# Fitting an antibody to the PX domain of sorting nexin-30

The starting design is an antibody Fv, with a heavy chain (HC) and a light chain (LC), modelled against the PX domain of zebrafish sorting nexin-30. Every structure and outcome here is predicted; nothing is measured.

Target: RDLFVTVDDPKKHVSTMETYITYRVCTKTTRTEFDLPEYSVRRRYQDFDWLRIKLEDSQPTHLIPPLPEKFVMKGVVDRFSEEFVETRRKALDKFLKRVADHPVLSFNEHFNAFLSAKDLNK

Starting design: VH: EVQLVESGAEVKKPGSSVKVSCKASGGSFDDYRISWVRQAPGQGLEWMGRILPALGATRYAQKFQGRVTITADESTSTAYMELSSLRSEDTAVYYCARSNALLFFGRLEYWGQGTTVTVSS VL: QSALTQPASVSGSLGQSVTISCTGTSSDLGIYIYYSWYQQHPGKAPNLMIYDTNRASGVSNRFSGSKSGNTASLTISGLQAEDEADYYCSSLASKIGYVFGGGTKLTVL

Backbone model:
Amino acid sequence: RDLFVTVDDPKKHVSTMETYITYRVCTKTTRTEFDLPEYSVRRRYQDFDWLRIKLEDSQPTHLIPPLPEKFVMKGVVDRFSEEFVETRRKALDKFLKRVADHPVLSFNEHFNAFLSAKDLNK
Amino acid sequence: EVQLVESGAEVKKPGSSVKVSCKASGGSFDDYRISWVRQAPGQGLEWMGRILPALGATRYAQKFQGRVTITADESTSTAYMELSSLRSEDTAVYYCARSNALLFFGRLEYWGQGTTVTVSS
Amino acid sequence: QSALTQPASVSGSLGQSVTISCTGTSSDLGIYIYYSWYQQHPGKAPNLMIYDTNRASGVSNRFSGSKSGNTASLTISGLQAEDEADYYCSSLASKIGYVFGGGTKLTVL
Repeated sequence: RDLFVTVDDPKKHVSTMETYITYRVCTKTTRTEFDLPEYSVRRRYQDFDWLRIKLEDSQPTHLIPPLPEKFVMKGVVDRFSEEFVETRRKALDKFLKRVADHPVLSFNEHFNAFLSAKDLNK
Repeated sequence: EVQLVESGAEVKKPGSSVKVSCKASGGSFDDYRISWVRQAPGQGLEWMGRILPALGATRYAQKFQGRVTITADESTSTAYMELSSLRSEDTAVYYCARSNALLFFGRLEYWGQGTTVTVSS
Repeated sequence: QSALTQPASVSGSLGQSVTISCTGTSSDLGIYIYYSWYQQHPGKAPNLMIYDTNRASGVSNRFSGSKSGNTASLTISGLQAEDEADYYCSSLASKIGYVFGGGTKLTVL
């Protein structure tokens, strides 16, 4: 196995404009399409959703691993509760590991950028 | 708009070293990887290695490991390739080439004009 | 030997189509990904034509790329005299890094 990923260390960010959670995404790899043997980046839920969409667009005939439900029903879920955040972290970790283990999706260039880029907005 | 300009031709003796420069213009140097590719007379293309200047991260082809050093100077947007212990079979045209740092398809979109290095006694 | 195998030469007549193949030759080098194609005229730097299955900017729609398994193919339709050149495929072999094929000389008859 030449690619390992983890999703851990949720952190809450509060500003006057928004409140959101980021997760630490750590990667260890021997694959040569990566520039470094290890990466640590922070990502939020919408970044994982960006990746899912890019994988669906590039691999329309492959089953893309599901993300956890974004929320939201009635809008009454406390999405900052410790229980919600940990449940989501586990599901995001599972999603990313399923992509990393996939014989085609794990080589996708958007997945590479998700794991390695400092800023996905570029 | 995007340009890669390499240093001039070199004539070297066996056992010496050569350092070729590649000045990039157009866009931020942090947005690119720079690869070095050589081509001996009448032969094919041979990838030597690359640098991601934003991280200072390098990868070298195994054939050149230990003889090649690739560096970059972000302040001048210039990459360098130094090849040591030169032999006659190192006679070649040396190209620098650029790829996107974020989305790397292994595509070398822009190429320098090439630097001829001749190694002869 | 090259980690990517191309035929040494191919030929075709004006207006015809030709296909150049590029095959990863050893699974011990990992998976071959990000196949690309470069055109090189004598005395000039290589020019990117195809990356994966996409045409590079400014490249005629007469050039197309495809992939099946470990084999990428470059197809040039409606051959013109200026298509006479050397063509190199490249790939990233996940265990060893970036590699080029040995090149294919295209002769237009």

Numbering is sequential along each chain. Binder residues carry HC or LC, and unmarked residues are the target's.

The antibody spans two patches. On a target loop, HC R33 and HC R50 form salt bridges with D35, while LC CDR3 hydrogen-bonds to T32. On a mostly helical patch, HC CDR3 and LC CDR1 cover F107, E109, H110 and A113.

## 1. HC 50 and 57, LC 95

What happens with HC R to K at position 50, HC A to D at 57 and LC K to Q at 95?

Result: Computed binding goes down sharply, and no reliable pose emerges. HC R50 had held D35 and the T32 backbone, with HC A57 against D35. Lysine may not reproduce those bonds, and the new aspartate may repel D35.

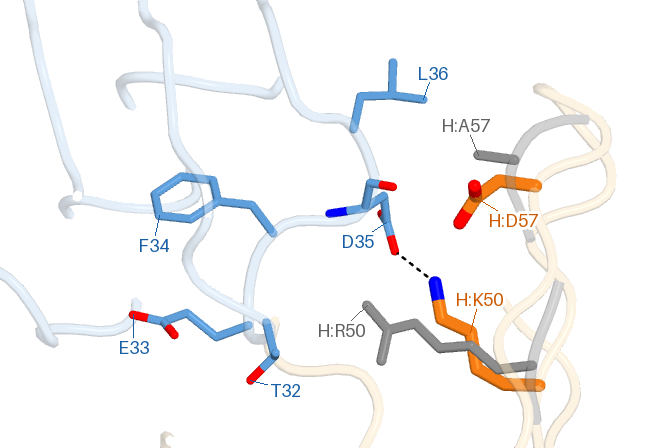
HC R to K at 50 and A to D at 57 near T32 and D35, with old side chains gray, new ones orange and target residues blue. These views use one predicted model apiece and draw its polar contacts as dashes; a bond that most other predictions lack is treated as absent in the text.

## 2. LC 94

Does one methyl group matter, in LC S to T at position 94?

Result: Predicted affinity rises, and the swap is kept. Both residues rest against F107. Serine's hydrogen bonds to T32 drop out of this model, while HC R107 gains a salt bridge to E109. The branched side chain may fit the aromatic ring better.

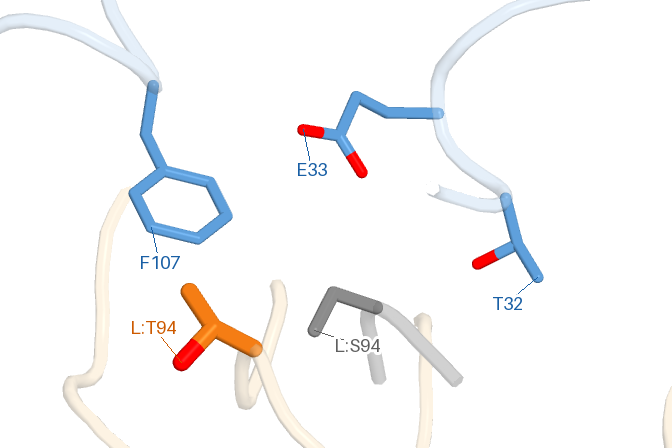
LC S to T at 94, with T32, E33 and F107.

## 3. HC 105, LC 34 and 94

What about serines: HC F to S at position 105, LC Y to S at 34 and LC T to S at 94?

Result: This candidate is expected to reduce affinity. The pose shifts and LC S94 regains bonds to T32, but the other serines lose the rings' contacts with E33, F107 and E109, probably because they are too short.

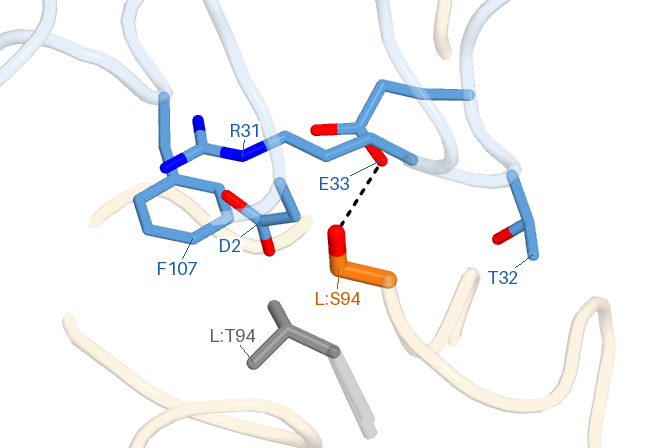
LC T to S at 94 near T32, E33 and F107, with the old binder overlaid on the new pose.

## 4. HC 59, LC 34 and 92

How does the design take HC R to L at position 59, LC Y to L at 34 and LC L to H at 92?

Result: The swaps are predicted to be tolerated, but are not kept. In a shifted pose, backbone hydrogen bonds give way to packing, of HC L59 on T32 and E33 and of LC L34 on E109 and H110. LC H92 loses the contact with E33. Gains and losses may cancel.

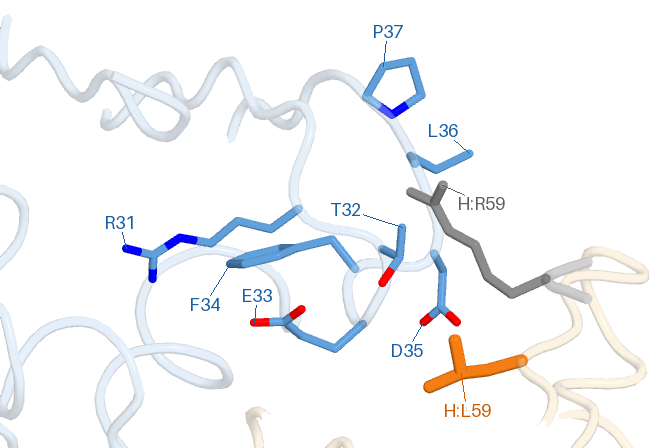
HC R to L at 59, with T32, E33 and F34.

## 5. HC 55

What does an amide do, in HC L to Q at position 55?

Result: The modelled interface deteriorates. Glutamine keeps the L36 contact and adds a hydrogen bond to the S116 backbone, while HC F104 loses its backbone bond to E109. Other bonds form too, so the contacts do not clearly explain the decline.

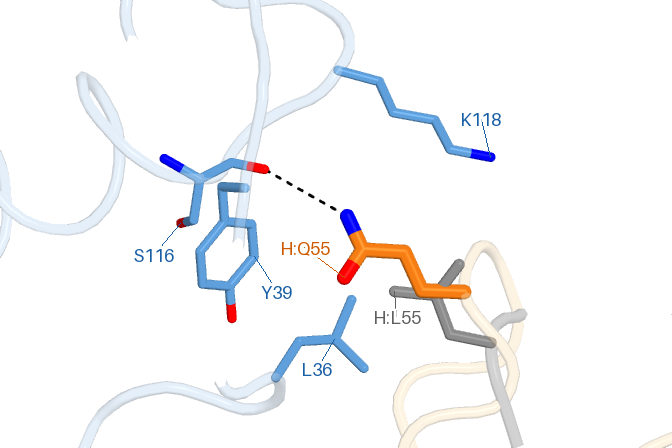
HC L to Q at 55, with L36, S116 and K118.

## 6. HC 102

And a longer, flexible side chain, HC L to M at position 102?

Result: Computed binding holds about level, so leucine stays. Methionine settles against A117 and L120, where leucine only grazed the surface, but LC L92 loses its contact with E33.

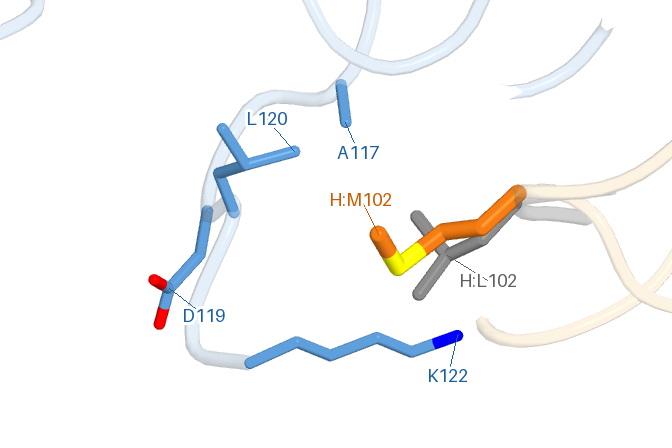
HC L to M at 102, with A117 and L120.

## 7. HC 59 and 103, LC 94

What follows from HC R to W at position 59, HC L to T at 103 and LC T to V at 94?

Result: Predicted affinity hardly moves, and nothing is adopted. Tryptophan preserves the bond to the F34 backbone and lies against T32 and D35, while HC 103 remains marginal. Valine meets F107 as threonine does, suggesting that branching matters more there than the hydroxyl.

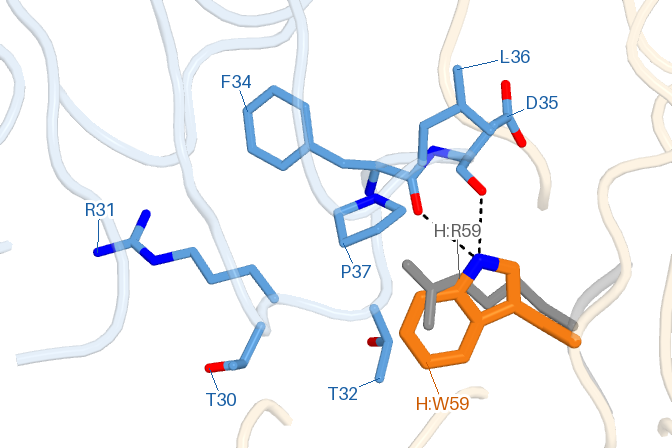
HC R to W at 59, with T32, F34 and D35.

## 8. HC 50 and 52, LC 34

What would you expect of HC R to F at position 50, HC L to K at 52 and LC Y to H at 34?

Result: The combination is predicted to be severely damaging, and the antibody cannot be placed with confidence. Phenylalanine cannot supply arginine's salt bridge to D35 or its bonds to the loop backbone. A lysine nearby apparently does not compensate.

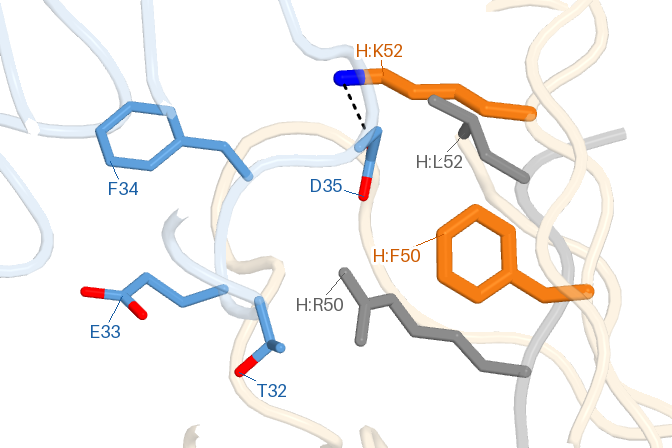
HC R to F at 50 and L to K at 52, with T32, F34 and D35.

## 9. HC 52, 103 and 107

What comes of HC L to N at position 52, HC L to Y at 103 and HC R to K at 107?

Result: Computed binding goes up, making this the best design so far. The pose shifts, and HC N52 adds a hydrogen bond to its packing on D35. HC Y103 spreads over E109, H110 and A113, where leucine merely brushed E109. Together these plausibly outweigh the lost salt bridge from HC 107 to E109.

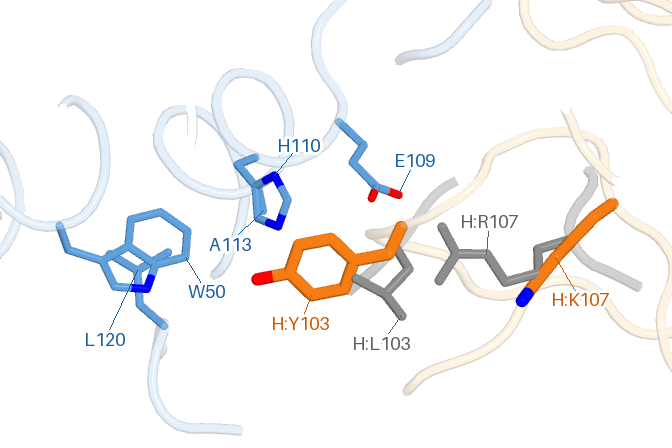
HC L to Y at 103 and R to K at 107, with E109, H110 and A113.

## 10. LC 97

What does adding a side chain do, in LC G to T at position 97?

Result: The swap is predicted to be neutral, and glycine stays. Either residue only skims T32. HC R59 gains bonds to the loop backbone while LC A93 and LC T94 lose backbone bonds to T32, perhaps an even trade.

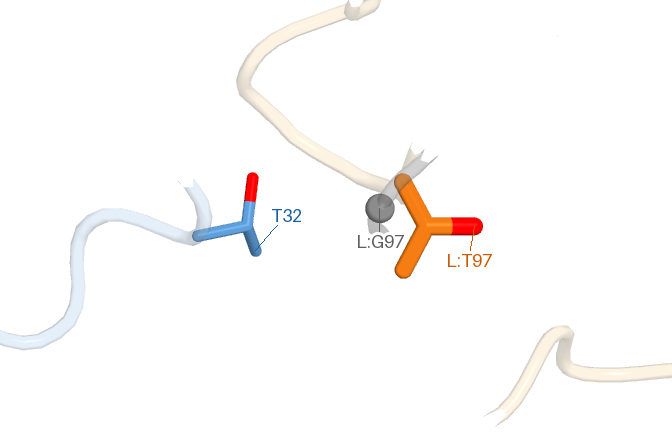
LC G to T at 97, with T32.

## 11. HC 103, LC 33 and 34

How about HC Y to W at position 103, LC I to L at 33 and LC Y to R at 34?

Result: Predicted affinity probably falls. Tryptophan reaches W50 as well, leucine keeps the F107 contact, and arginine trades a bond to the F107 backbone for a salt bridge with E109. However, HC R50 loses its bond to F34, and HC F104 and HC F105 lose packing, which may cost more.

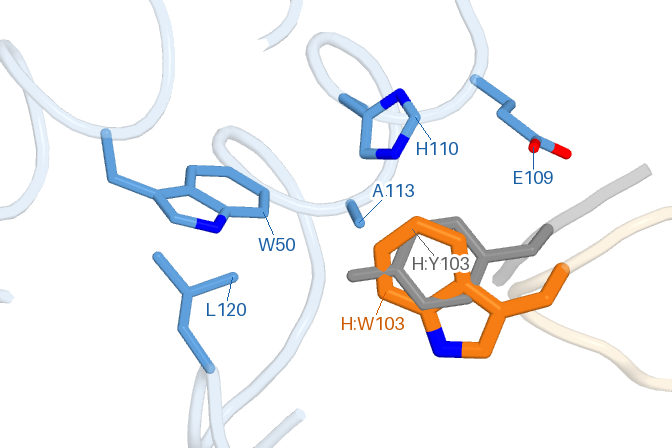
HC Y to W at 103, with W50, E109, H110 and A113.

## 12. HC 52 and 103, LC 94

What if starting residues return: HC N to L at position 52, HC Y to L at 103 and LC T to S at 94?

Result: The modelled interface deteriorates greatly. HC 52 loses its hydrogen bond to D35, and HC 103 no longer reaches A113. At LC 94, both residues now bond to T32 and touch F107. The three replaced residues appear valuable as a group, though their shares cannot be separated.

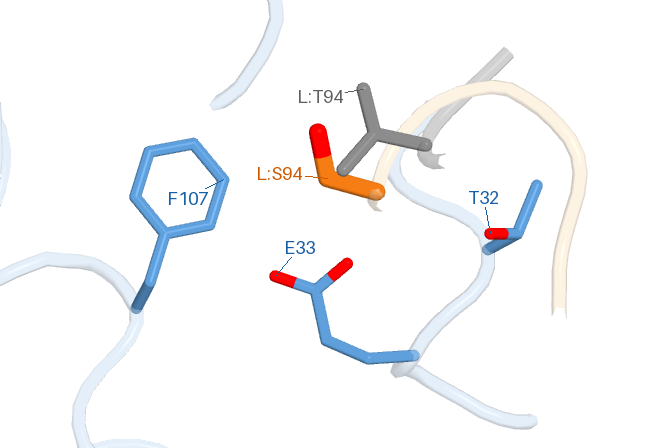
LC T to S at 94, with T32, E33 and F107.

## 13. LC 93

Does polarity matter in LC A to N at position 93?

Result: Computed binding is essentially unchanged, so alanine remains. Both residues bond to T32 through their backbone, which may explain why this swap matters little.

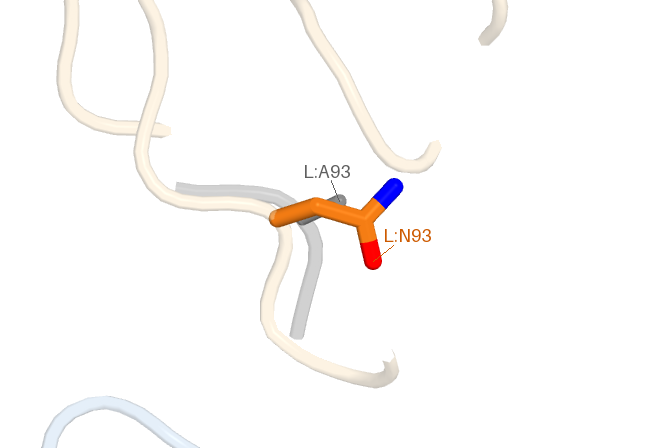
LC A to N at 93, with no target residue near enough to draw.

## 14. LC 93, 94 and 97

What happens when one loop takes LC A to Y at position 93, LC T to N at 94 and LC G to T at 97?

Result: Predicted affinity falls steeply. LC 93 and LC 94 let go of T32, and the latter also leaves F107. Since the swap at LC 97 was tolerated alone, the other two are the likelier cause.

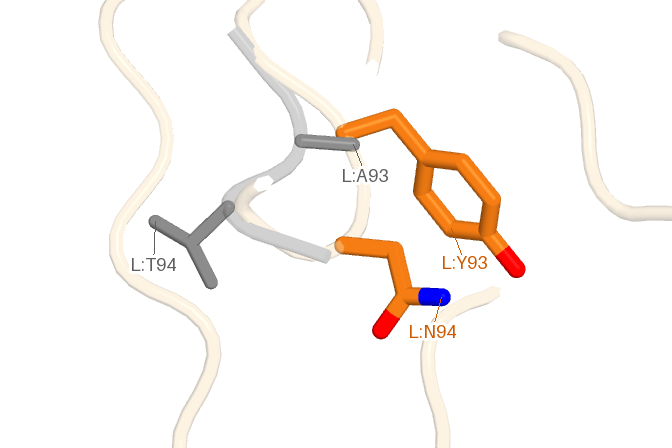
LC A to Y at 93 and T to N at 94, with the old binder overlaid on the new pose and no target residue near enough to draw.

## 15. HC 56 and 105, LC 96

Where do HC G to D at position 56, HC F to L at 105 and LC I to T at 96 lead?

Result: This candidate is expected to enhance affinity, and its swaps are kept. Leucine retains the E33 contact but gives up N112, HC D56 has no stable partner, and LC T96 only grazes T32. These contacts leave the gain unexplained, though HC R59 recovers its bond to F34 and LC Y34 its packing on E109.

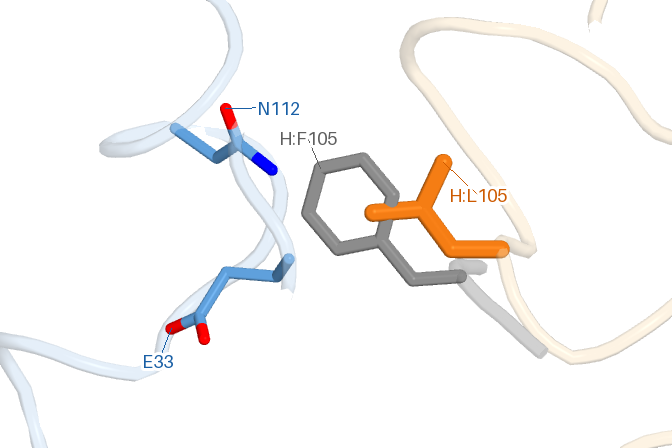
HC F to L at 105, with E33 and N112.

## 16. HC 50, LC 34 and 92

What if positive charge moves between chains, with HC R to M at position 50, LC Y to R at 34 and LC L to N at 92?

Result: Computed binding goes far down. LC R34 forms salt bridges with E33 and E109, and LC N92 bonds to T32. Methionine, however, only rests against D35, without arginine's salt bridge or backbone bonds. Charge elsewhere seems unable to replace that grip.

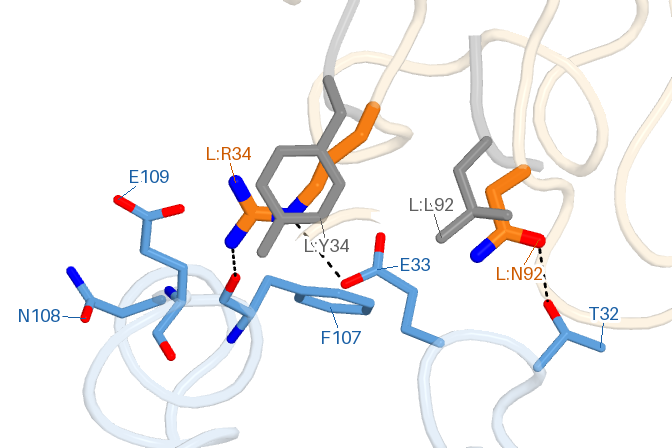
LC Y to R at 34 and L to N at 92, with T32, E33, F107 and E109.

## What this target wants

The best design overall is candidate 15, which also carries the swaps of candidates 2 and 9. Its interface is confidently modelled, and its predicted affinity is far above that of the start.

Final design: VH: EVQLVESGAEVKKPGSSVKVSCKASGGSFDDYRISWVRQAPGQGLEWMGRINPALDATRYAQKFQGRVTITADESTSTAYMELSSLRSEDTAVYYCARSNALYFLGKLEYWGQGTTVTVSS VL: QSALTQPASVSGSLGQSVTISCTGTSSDLGIYIYYSWYQQHPGKAPNLMIYDTNRASGVSNRFSGSKSGNTASLTISGLQAEDEADYYCSSLATKTGYVFGGGTKLTVL

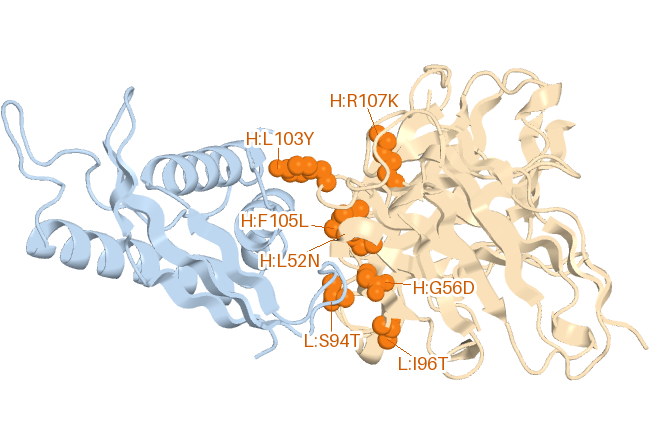
The whole final complex, with the target pale blue, the binder pale orange and side chains that differ from the start as orange spheres.

At the acidic loop from T32 to D35, the predictions favor well-placed charge and hydrogen bonding: arginines at HC 33 and HC 50, which engage both D35 and the backbone, supported by asparagine at HC 52. Leucine is preferred to glutamine at HC 55, beside L36.

On the helical patch, they favor a small branched residue at LC 94 against F107, threonine being the only gain isolated by a single swap. Grouped swaps point to tyrosine at HC 103 across E109, H110 and A113, and to tyrosine or leucine at LC 34. Hydrophobic side chains also appear to suit HC 105, beside E33, while HC 59 and HC 102 allow some variation.

The predictions argue against replacing HC R50, since every candidate that does so fares far worse, although always with other swaps. They also disfavor trimming the contacting rings to serine, or pulling LC CDR3 away from T32 and F107. Above all, they favor preserving the hold on both patches over adding a new bond at its expense.